Q: The target is a class I SAM-dependent methyltransferase from Streptomyces, possibly just one domain of it.

Target sequence: MTAAEIAPDILAYYDERTDEDTRLSRTADGALELVRTREILRRHLPPSPATVLDVGGGTGVHARWLAAEGYAVHVVDPVPRHVARAARVPGCTAERGDARALAEATVYGVEGPGWAMLRAVEVHTGTPVTDSPLFTAALEAARFADGYPDLLAASSHLLAVAGGPAQEG

Starting minibinder sequence: MKFVSVEFDRDDDDDDDDGIRLILKATLEDDDDDEYEYVVELEKIGPNEWLTTFSETKRRRDD

Modelled complex:
């Protein structure tokens, strides 16, 4: 009996979870998540160079564009394979870890209420809808929802941002 | 299958939180000219309550 035979379901389940990285690049709701995360972070980030701690950063999808913009990014993620991939991003470091407490954070719903509709339409049409008026409308709906904290549940992902530009004297 | 229209409509009445609503609608048409309508609606119905719906409706061409 080989190690592969002992853990076939773990390996298969783990490979399906790696489709998450592909999701952000291949689906409209993933693209919406990427665009929204980028715009929210840019609202809070100081001018580069600066240091960003990306907790729950996965394989470094956001770290990659942050580093390309001149930020030094440290990724924290509980999954060893995610950490290994994130550590290969130029300008990034990574460590294995779990959530950190954020004392004073602004919390955003990333995708807003239109993400499931983007997914459903894309499945129905069989074609990407990222370059469509529907994507633009879903993005506007997410921005609208930023004005209403009780709409956080309409999004598939939440983003908490803390420690923006130095506010200290 | 192709887009016919996409509509985003919001009503943000600054006088009362309970009048706030948002509608996102996409209409698609298949090769038989049948239409498919996808709608997301949000309506604030109280200080901490939202009514949310998502629907898909097929609408046959007039014949």
């Amino acid at each position: 009996m080989t190690a592969a035979e002992i853990a076939p379901d773990i390996l298969a389940y783990y490979d399906e979870r790696t489709d998450e990285d592909t999701r952000l690049s291949r689906t409209a709701d993933g693209a919406l998540e990427l665009v929204r995360t980028r715009e929210i972070l840019r609202r809070h980030l100081p001018p580069s160079p600066a240091t960003v701690l990306d907790v729950g950063g996965g394989t470094g999808v956001h770290a990659r564009w942050l580093a390309a913009e001149g930020y030094a990014v440290h990724v924290v993620d509980p999954v060893p394979r995610h950490v290994a991939r994130a550590a290969r991003v130029p300008g990034c470091t990574a460590e294995r870890g779990d959530a950190r407490a954020l004392a004073e954070a602004t919390v955003y719903g990333v995708e807003g209420p239109g993400w499931a509709m983007l997914r459903a339409v894309e499945v129905h049409t069989g074609t990407p809808v990222t370059d469509s008026p529907l994507f633009t409308a879903a993005l506007e709906a997410a921005r609208f929802a930023d004005g209403y904290p009780d709409l956080l549940a309409a999004s598939s992902h939440l983003l908490a941002v803390a420690g923006g530009p130095a506010q200290e004297g | 299958m192709k887009f016919v229209s996409v509509e985003f409509d919001r009503d943000d009445d600054d006088d009362d939180d309970d009048g706030i609503r948002l509608i996102l609608k996409a209409t698609l048409e298949d090769d038989d000219d049948d239409e498919y309508e996808y709608v997301v609606e949000l309506e604030k119905i109280g200080p901490n309550e939202w009514l949310t719906t998502f629907s898909e409706t097929k609408r046959r061409r007039d014949d």

A: All structures and binding effects discussed here are computed predictions, not experimental measurements.

Q: I only have budget for designs that improve binding. Does p.Ile20Leu qualify?

A: It doesn't; predicted binding is flat, so the parent sequence stays. On the binder's second strand, leucine keeps isoleucine's contacts with target Phe144 and Tyr148 and adds Leu151. This hydrophobic patch seems to accept either isomer.

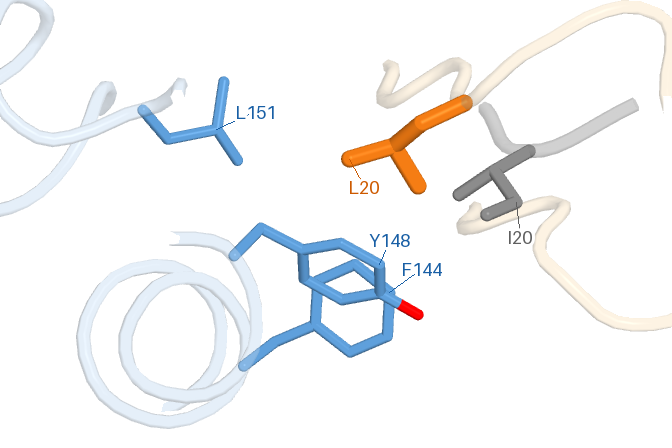
The p.Ile20Leu swap, with the old side chain gray, the new one orange, and target Phe144, Tyr148 and Leu151 blue. Dashes in these pictures mark polar contacts in a single prediction; some don't hold up in repeat predictions, and the text doesn't count them.

Q: Should I expect p.Lys25Ser + p.Val40Phe to boost binding?

A: No, expect about the same binding. Binder position 25 only grazes target Met117 either way. On the third strand, Phe40 meets target Pro113 and Met117 just as valine does, so the larger ring finds no new partner.

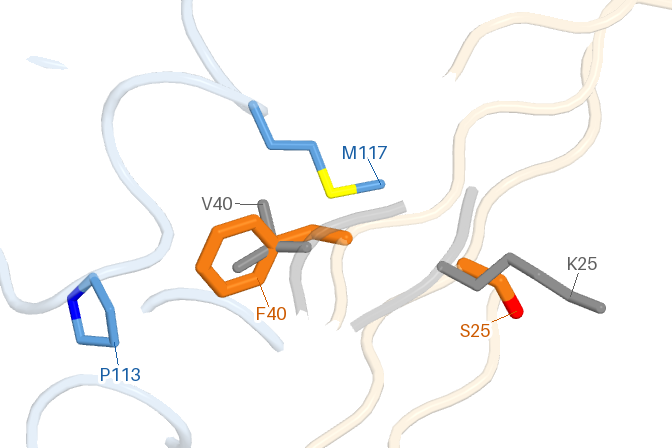
Swaps p.Lys25Ser + p.Val40Phe beside target Pro113 and Met117.

Q: Will p.Phe3Ile + p.Phe8His + p.Leu22Met + p.Leu42Phe let the binder engage the target more strongly?

A: No, less strongly in the prediction, and the binder cannot be placed reliably. All four original side chains lie against the target, including Phe3 on target Val129, Ser132 and Leu134. Disturbed hydrophobic packing is plausible, but no single swap can be blamed.

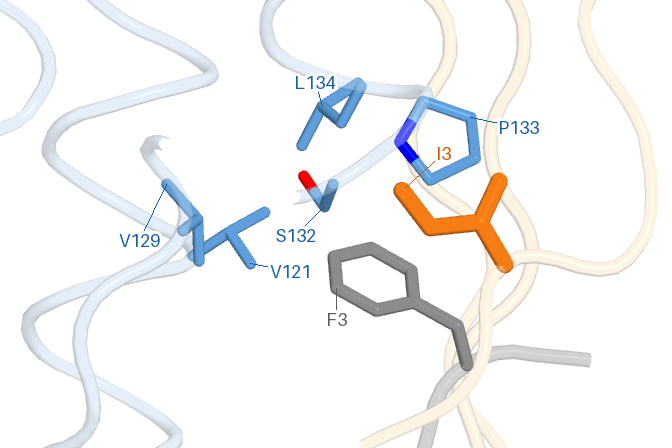
The p.Phe3Ile swap with target Val121, Val129, Ser132, Pro133 and Leu134.

Q: Evaluate the effect of p.Val6Met + p.Trp50Ile on affinity.

A: Predicted affinity falls sharply, with no dependable bound structure. In the parent sequence, Val6 rests on target Pro133 and Leu134, while Trp50 covers target Tyr148 and Leu151 and hydrogen-bonds to Asp150. Isoleucine has neither the broad ring nor the hydrogen-bond donor, though Met6 may contribute too.

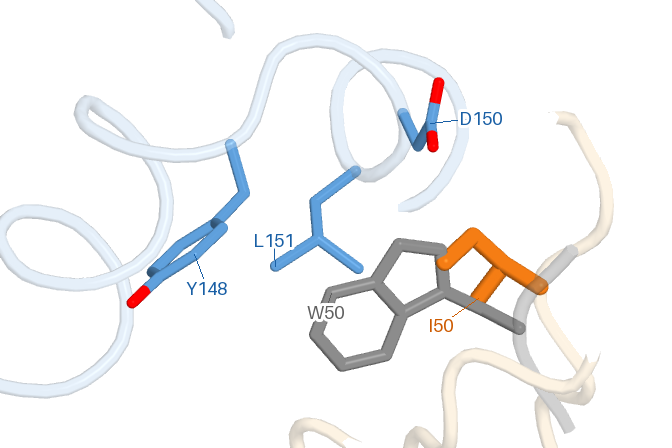
The p.Trp50Ile swap with target Tyr148, Asp150 and Leu151.

Q: What happens to binding when the binder carries p.Arg10His?

A: Predicted binding improves, and this becomes the parent sequence. Both residues lean on target Phe144 from the first strand, and binder Phe8 now reaches it too. The compact histidine ring may let its neighbor settle around that aromatic side chain.

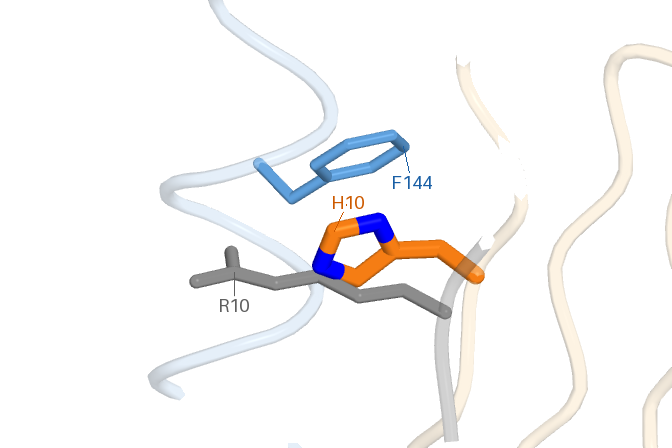
The p.Arg10His swap beside target Phe144.

Q: Does p.Ile20Phe + p.Leu28Trp + p.Tyr36Ser + p.Asn48Arg qualify for my budget?

A: It doesn't; predicted binding drops steeply, and the binder's placement is uncertain. Serine removes the ring resting on target His124, while bulkier residues arrive near target Tyr148, Val121 and Asp150. Lost packing or crowding could be responsible.

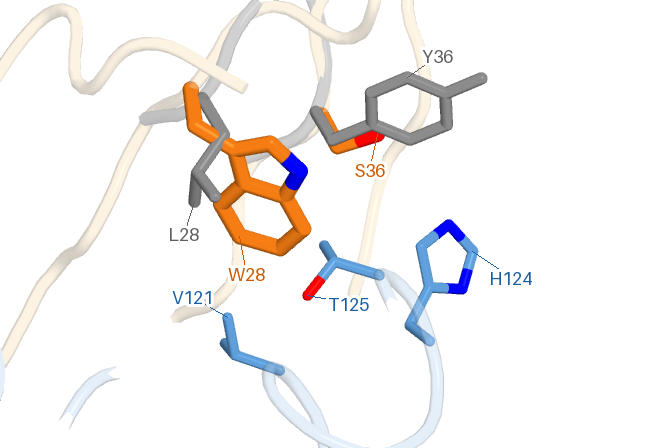
Swaps p.Leu28Trp + p.Tyr36Ser with target Val121, His124 and Thr125.

Q: Should I expect a boost from p.Val6Ala + p.Leu24Ile?

A: Yes, a boost is predicted, and both swaps join the parent sequence. Binder Ala6 still reaches target Pro133 and Leu134. On the second strand, Ile24 keeps target Met117 but trades Leu134 and Ala137 for Pro113 and Ala141, while binder Phe8 picks up Ala137. Together, the new shapes may fit this nonpolar surface better.

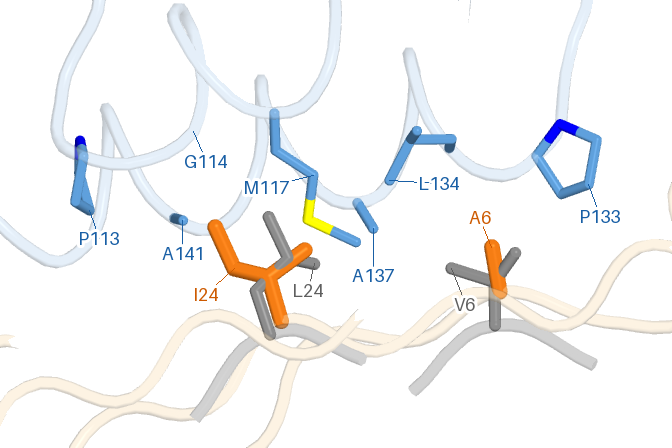
Swaps p.Val6Ala + p.Leu24Ile amid target Pro113, Met117, Pro133, Leu134, Ala137 and Ala141.

Q: Will p.Phe8Pro + p.Lys25Gln make the binder engage more strongly?

A: No, far less strongly as modelled, with no trustworthy bound arrangement. Binder Phe8 normally spans Ala137, Glu140, Ala141 and Phe144 on a target helix, whereas Lys25 only brushes target Met117. Proline is the likelier cause, since it removes the aromatic ring and can disrupt the strand.

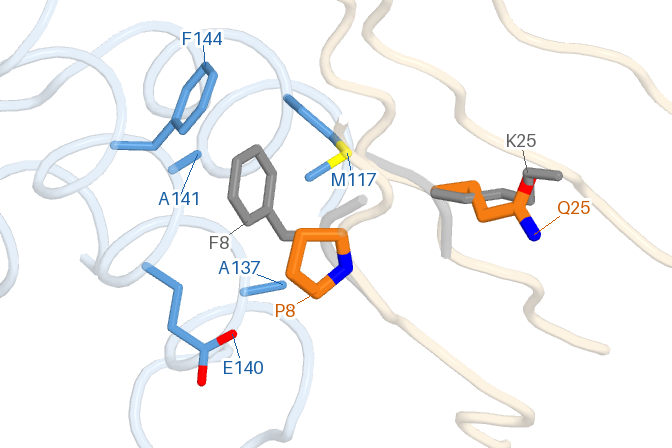
Swaps p.Phe8Pro + p.Lys25Gln with target Met117, Ala137, Glu140, Ala141 and Phe144.

Q: Evaluate how p.Leu22Ile + p.Phe54Glu affects affinity.

A: Computed affinity decreases. Binder position 22 keeps its contact with target Phe144, but Glu54 gives up phenylalanine's hold on target Met117 and Ala120. A charged side chain probably suits that nonpolar patch poorly, although neither swap is tested alone.

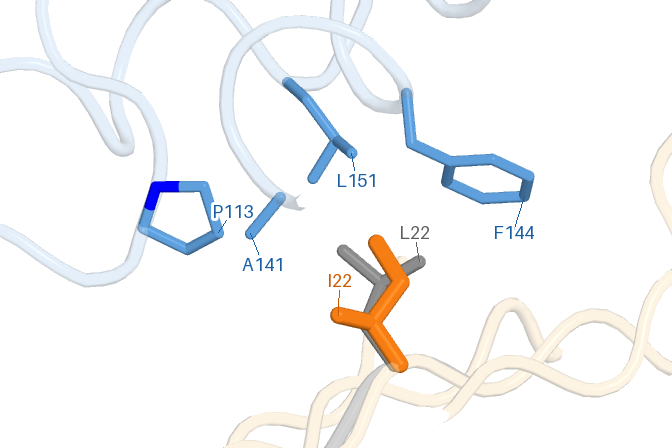
The p.Leu22Ile swap with target Pro113, Ala141, Phe144 and Leu151.

Q: What happens to binding with p.Lys25Glu + p.Ala26Val?

A: It is predicted to deteriorate badly. Binder Glu25 loses a faint contact with target Met117, while Val26 keeps target Leu134 and adds Met117. Binder Leu28 also leaves target Val121. These modest shifts don't explain so large a drop.

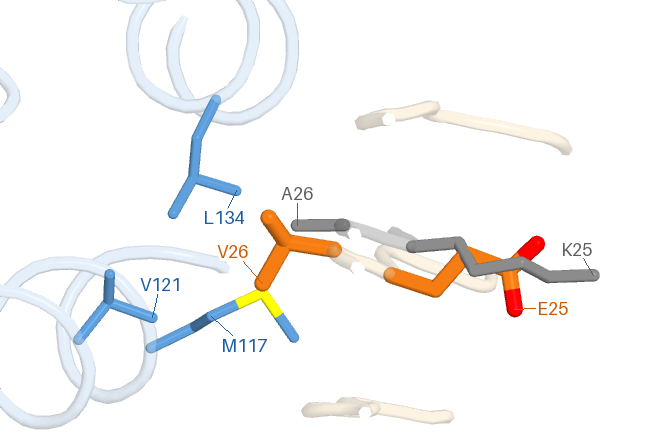
Swaps p.Lys25Glu + p.Ala26Val near target Met117, Val121 and Leu134.

Q: Is p.Tyr38Arg + p.Phe54Leu worth my budget?

A: It isn't; predicted binding goes down. Binder Arg38 preserves the hydrogen bond to target His124 but loses Val121, and binder Leu54 no longer holds target Met117 and Ala120. Aromatic rings seem to cover this helix better than these replacements do.

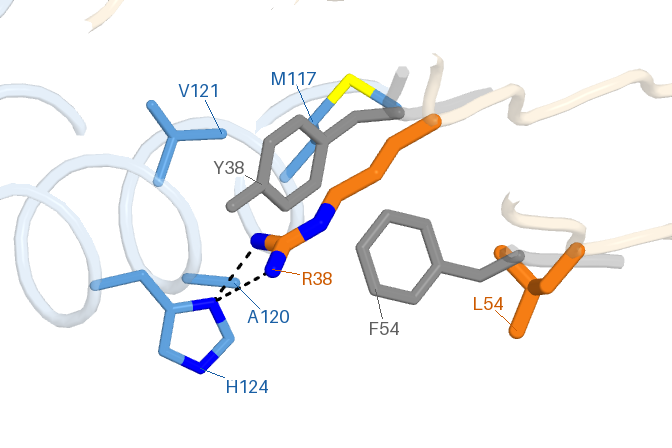
Swaps p.Tyr38Arg + p.Phe54Leu with target Met117, Ala120, Val121 and His124.

Q: Should I expect p.Glu7Pro to boost binding?

A: No, expect a large decline. Either residue only skims target Ala137, so contacts don't explain it. Proline lacks a backbone amide hydrogen and may distort the first strand, which presents binder Ala6, Phe8 and His10 to the target.

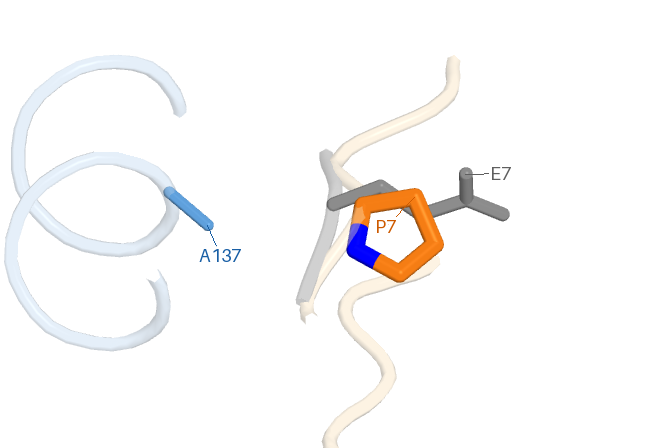
The p.Glu7Pro swap beside target Ala137.

Q: Will p.Phe8Leu + p.Tyr36Phe give a stronger grip on the target?

A: No, a weaker one is predicted. Binder Leu8 retains target Ala137 and Glu140 but misses Ala141 and Phe144. Binder Phe36, lacking tyrosine's hydroxyl, no longer sits steadily on target His124. Either loss could matter.

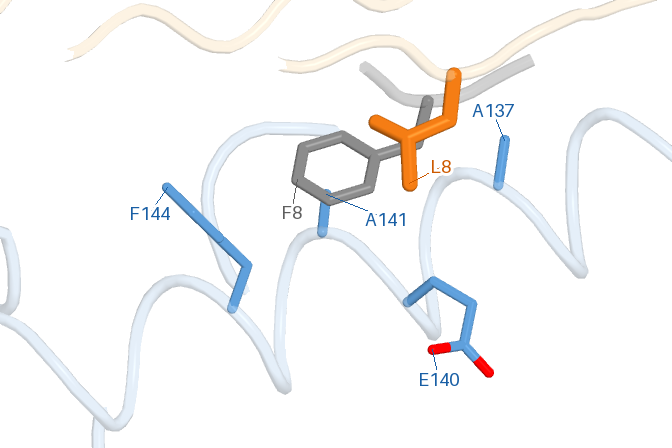
The p.Phe8Leu swap with target Ala137, Glu140, Ala141 and Phe144.

Q: Evaluate the effect of p.Val40Leu + p.Lys44Arg on affinity.

A: Predicted affinity increases, so both enter the parent sequence. Binder Leu40 still meets target Met117, and Arg44 maintains the salt bridge to target Asp150. With the partners unchanged, the cause is unclear; leucine's reach or arginine's broader charged group may improve the fit.

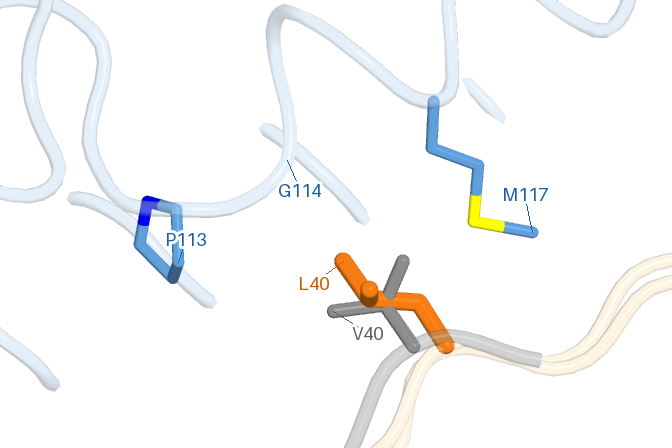
The p.Val40Leu swap with target Pro113, Gly114 and Met117.

Q: What happens when the binder carries p.Ile20Leu + p.Lys25Arg?

A: Predicted binding stays level, and neither swap is kept. Binder position 20 still rests on target Tyr148, and position 25 remains at the fringe of target Met117. Both swaps conserve the chemistry, which may explain the tolerance.

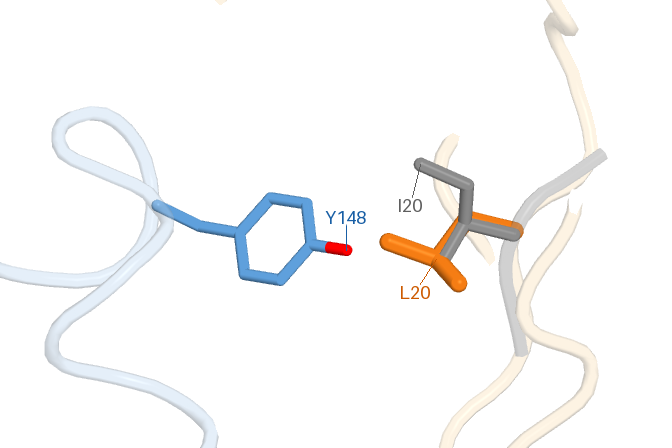
The p.Ile20Leu swap beside target Tyr148.

Q: Does p.Pro47Arg + p.Trp50Met earn a place in my budget?

A: It doesn't; modelled binding goes down. Binder Met50 loses tryptophan's hydrogen bond to target Asp150 and scarcely reaches Leu151. In the binder's nearby loop, Arg47 finds no stable partner, and Asn48 loses its backbone hydrogen bond to that same aspartate. Loosening this polar anchor probably contributes.

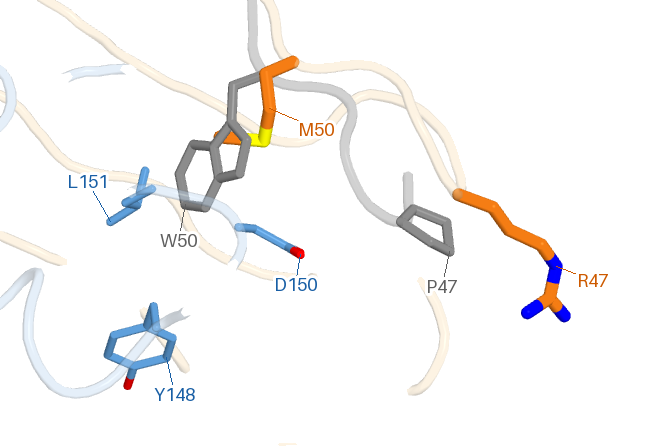
Swaps p.Pro47Arg + p.Trp50Met with target Tyr148, Asp150 and Leu151.

Q: Should I expect a boost from p.Asp12Lys + p.Asp14Pro + p.Thr27Ile + p.Glu56Arg?

A: Yes, a boost is predicted, and all four pass into the parent sequence. Binder Lys12 just brushes target Tyr148, positions 14 and 27 still make no lasting contact, and Arg56 actually loses glutamate's hydrogen bond to target His124. However, binder Met1 and Tyr36 regain that histidine, and Ile20 regains target Phe144. Reducing the binder's considerable negative charge or stiffening a loop might help indirectly, but no swap is isolated.

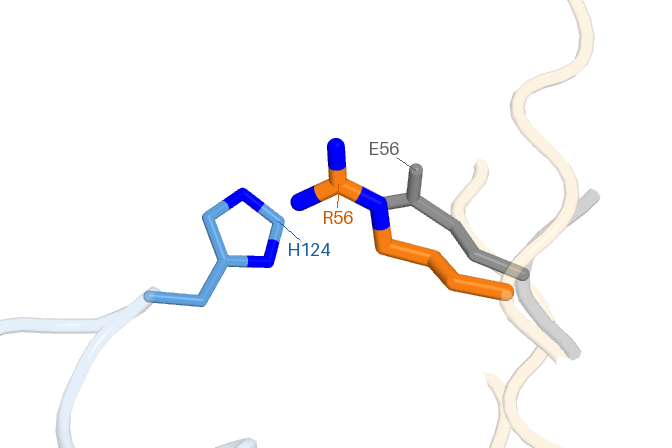
The p.Glu56Arg swap beside target His124.

Q: Will p.Phe3Leu + p.Ala26Phe let the binder engage more strongly?

A: No, less strongly according to the prediction. Binder Leu3 keeps target Pro133 and Leu134 but loses the loop residues Val129 and Ser132. Binder Phe26 adds target Met117 and Val121, yet binder Met1, Leu28 and Tyr36 all lose contacts, suggesting that the new ring displaces its neighbors.

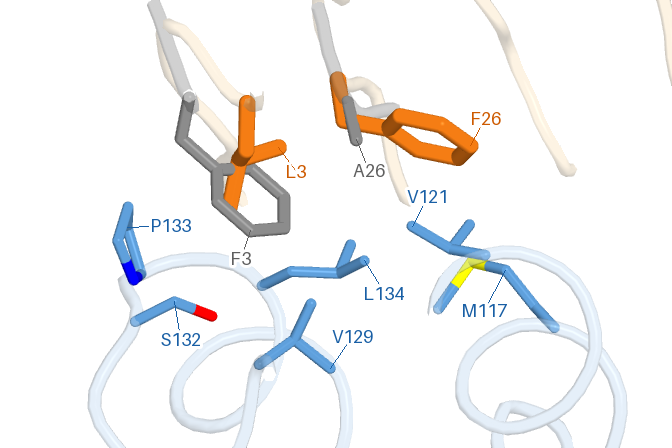
Swaps p.Phe3Leu + p.Ala26Phe with target Met117, Val121, Val129, Ser132, Pro133 and Leu134.

Q: Which design comes out best overall?

A: The one carrying p.Val6Ala + p.Arg10His + p.Asp12Lys + p.Asp14Pro + p.Leu24Ile + p.Thr27Ile + p.Val40Leu + p.Lys44Arg + p.Glu56Arg. Its predicted binding is far better than the starting design's, and its interface is modelled with confidence.

Final sequence: MKFVSAEFDHDKDPDDDDGIRLIIKAILEDDDDDEYEYVLELERIGPNEWLTTFSRTKRRRDD

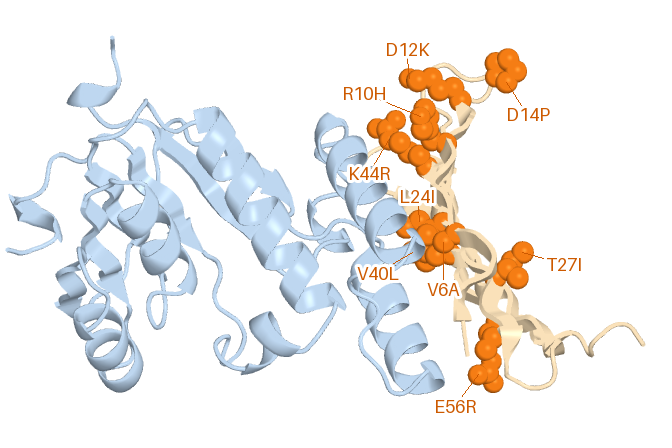
The whole final complex, with the target pale blue, the binder pale orange, and side chains that differ from the start as orange spheres.

Q: What does this target want from a binder?

A: The predictions favor a sheet that lays a hydrophobic face across the target's helices, bordered by aromatic rings. Binder Phe3 covers target Val129 and Leu134, Phe8 and His10 meet target Phe144, Tyr36 and Tyr38 meet target His124, and Phe54 covers target Met117 and Ala120. Between them, the favored binder has small alanines at 6 and 26, and leucine or isoleucine at 20, 22, 24, 28, 40 and 42. Target Asp150 provides a polar anchor, taking a salt bridge from binder Arg44 and hydrogen bonds from Trp50 and the Asn48 backbone.

The predictions disfavor proline in the binder's first strand, and designs that remove its aromatic rings or enlarge Ala26. Most of those swaps come in combinations, so the overall pattern is firmer than the verdict on any single position.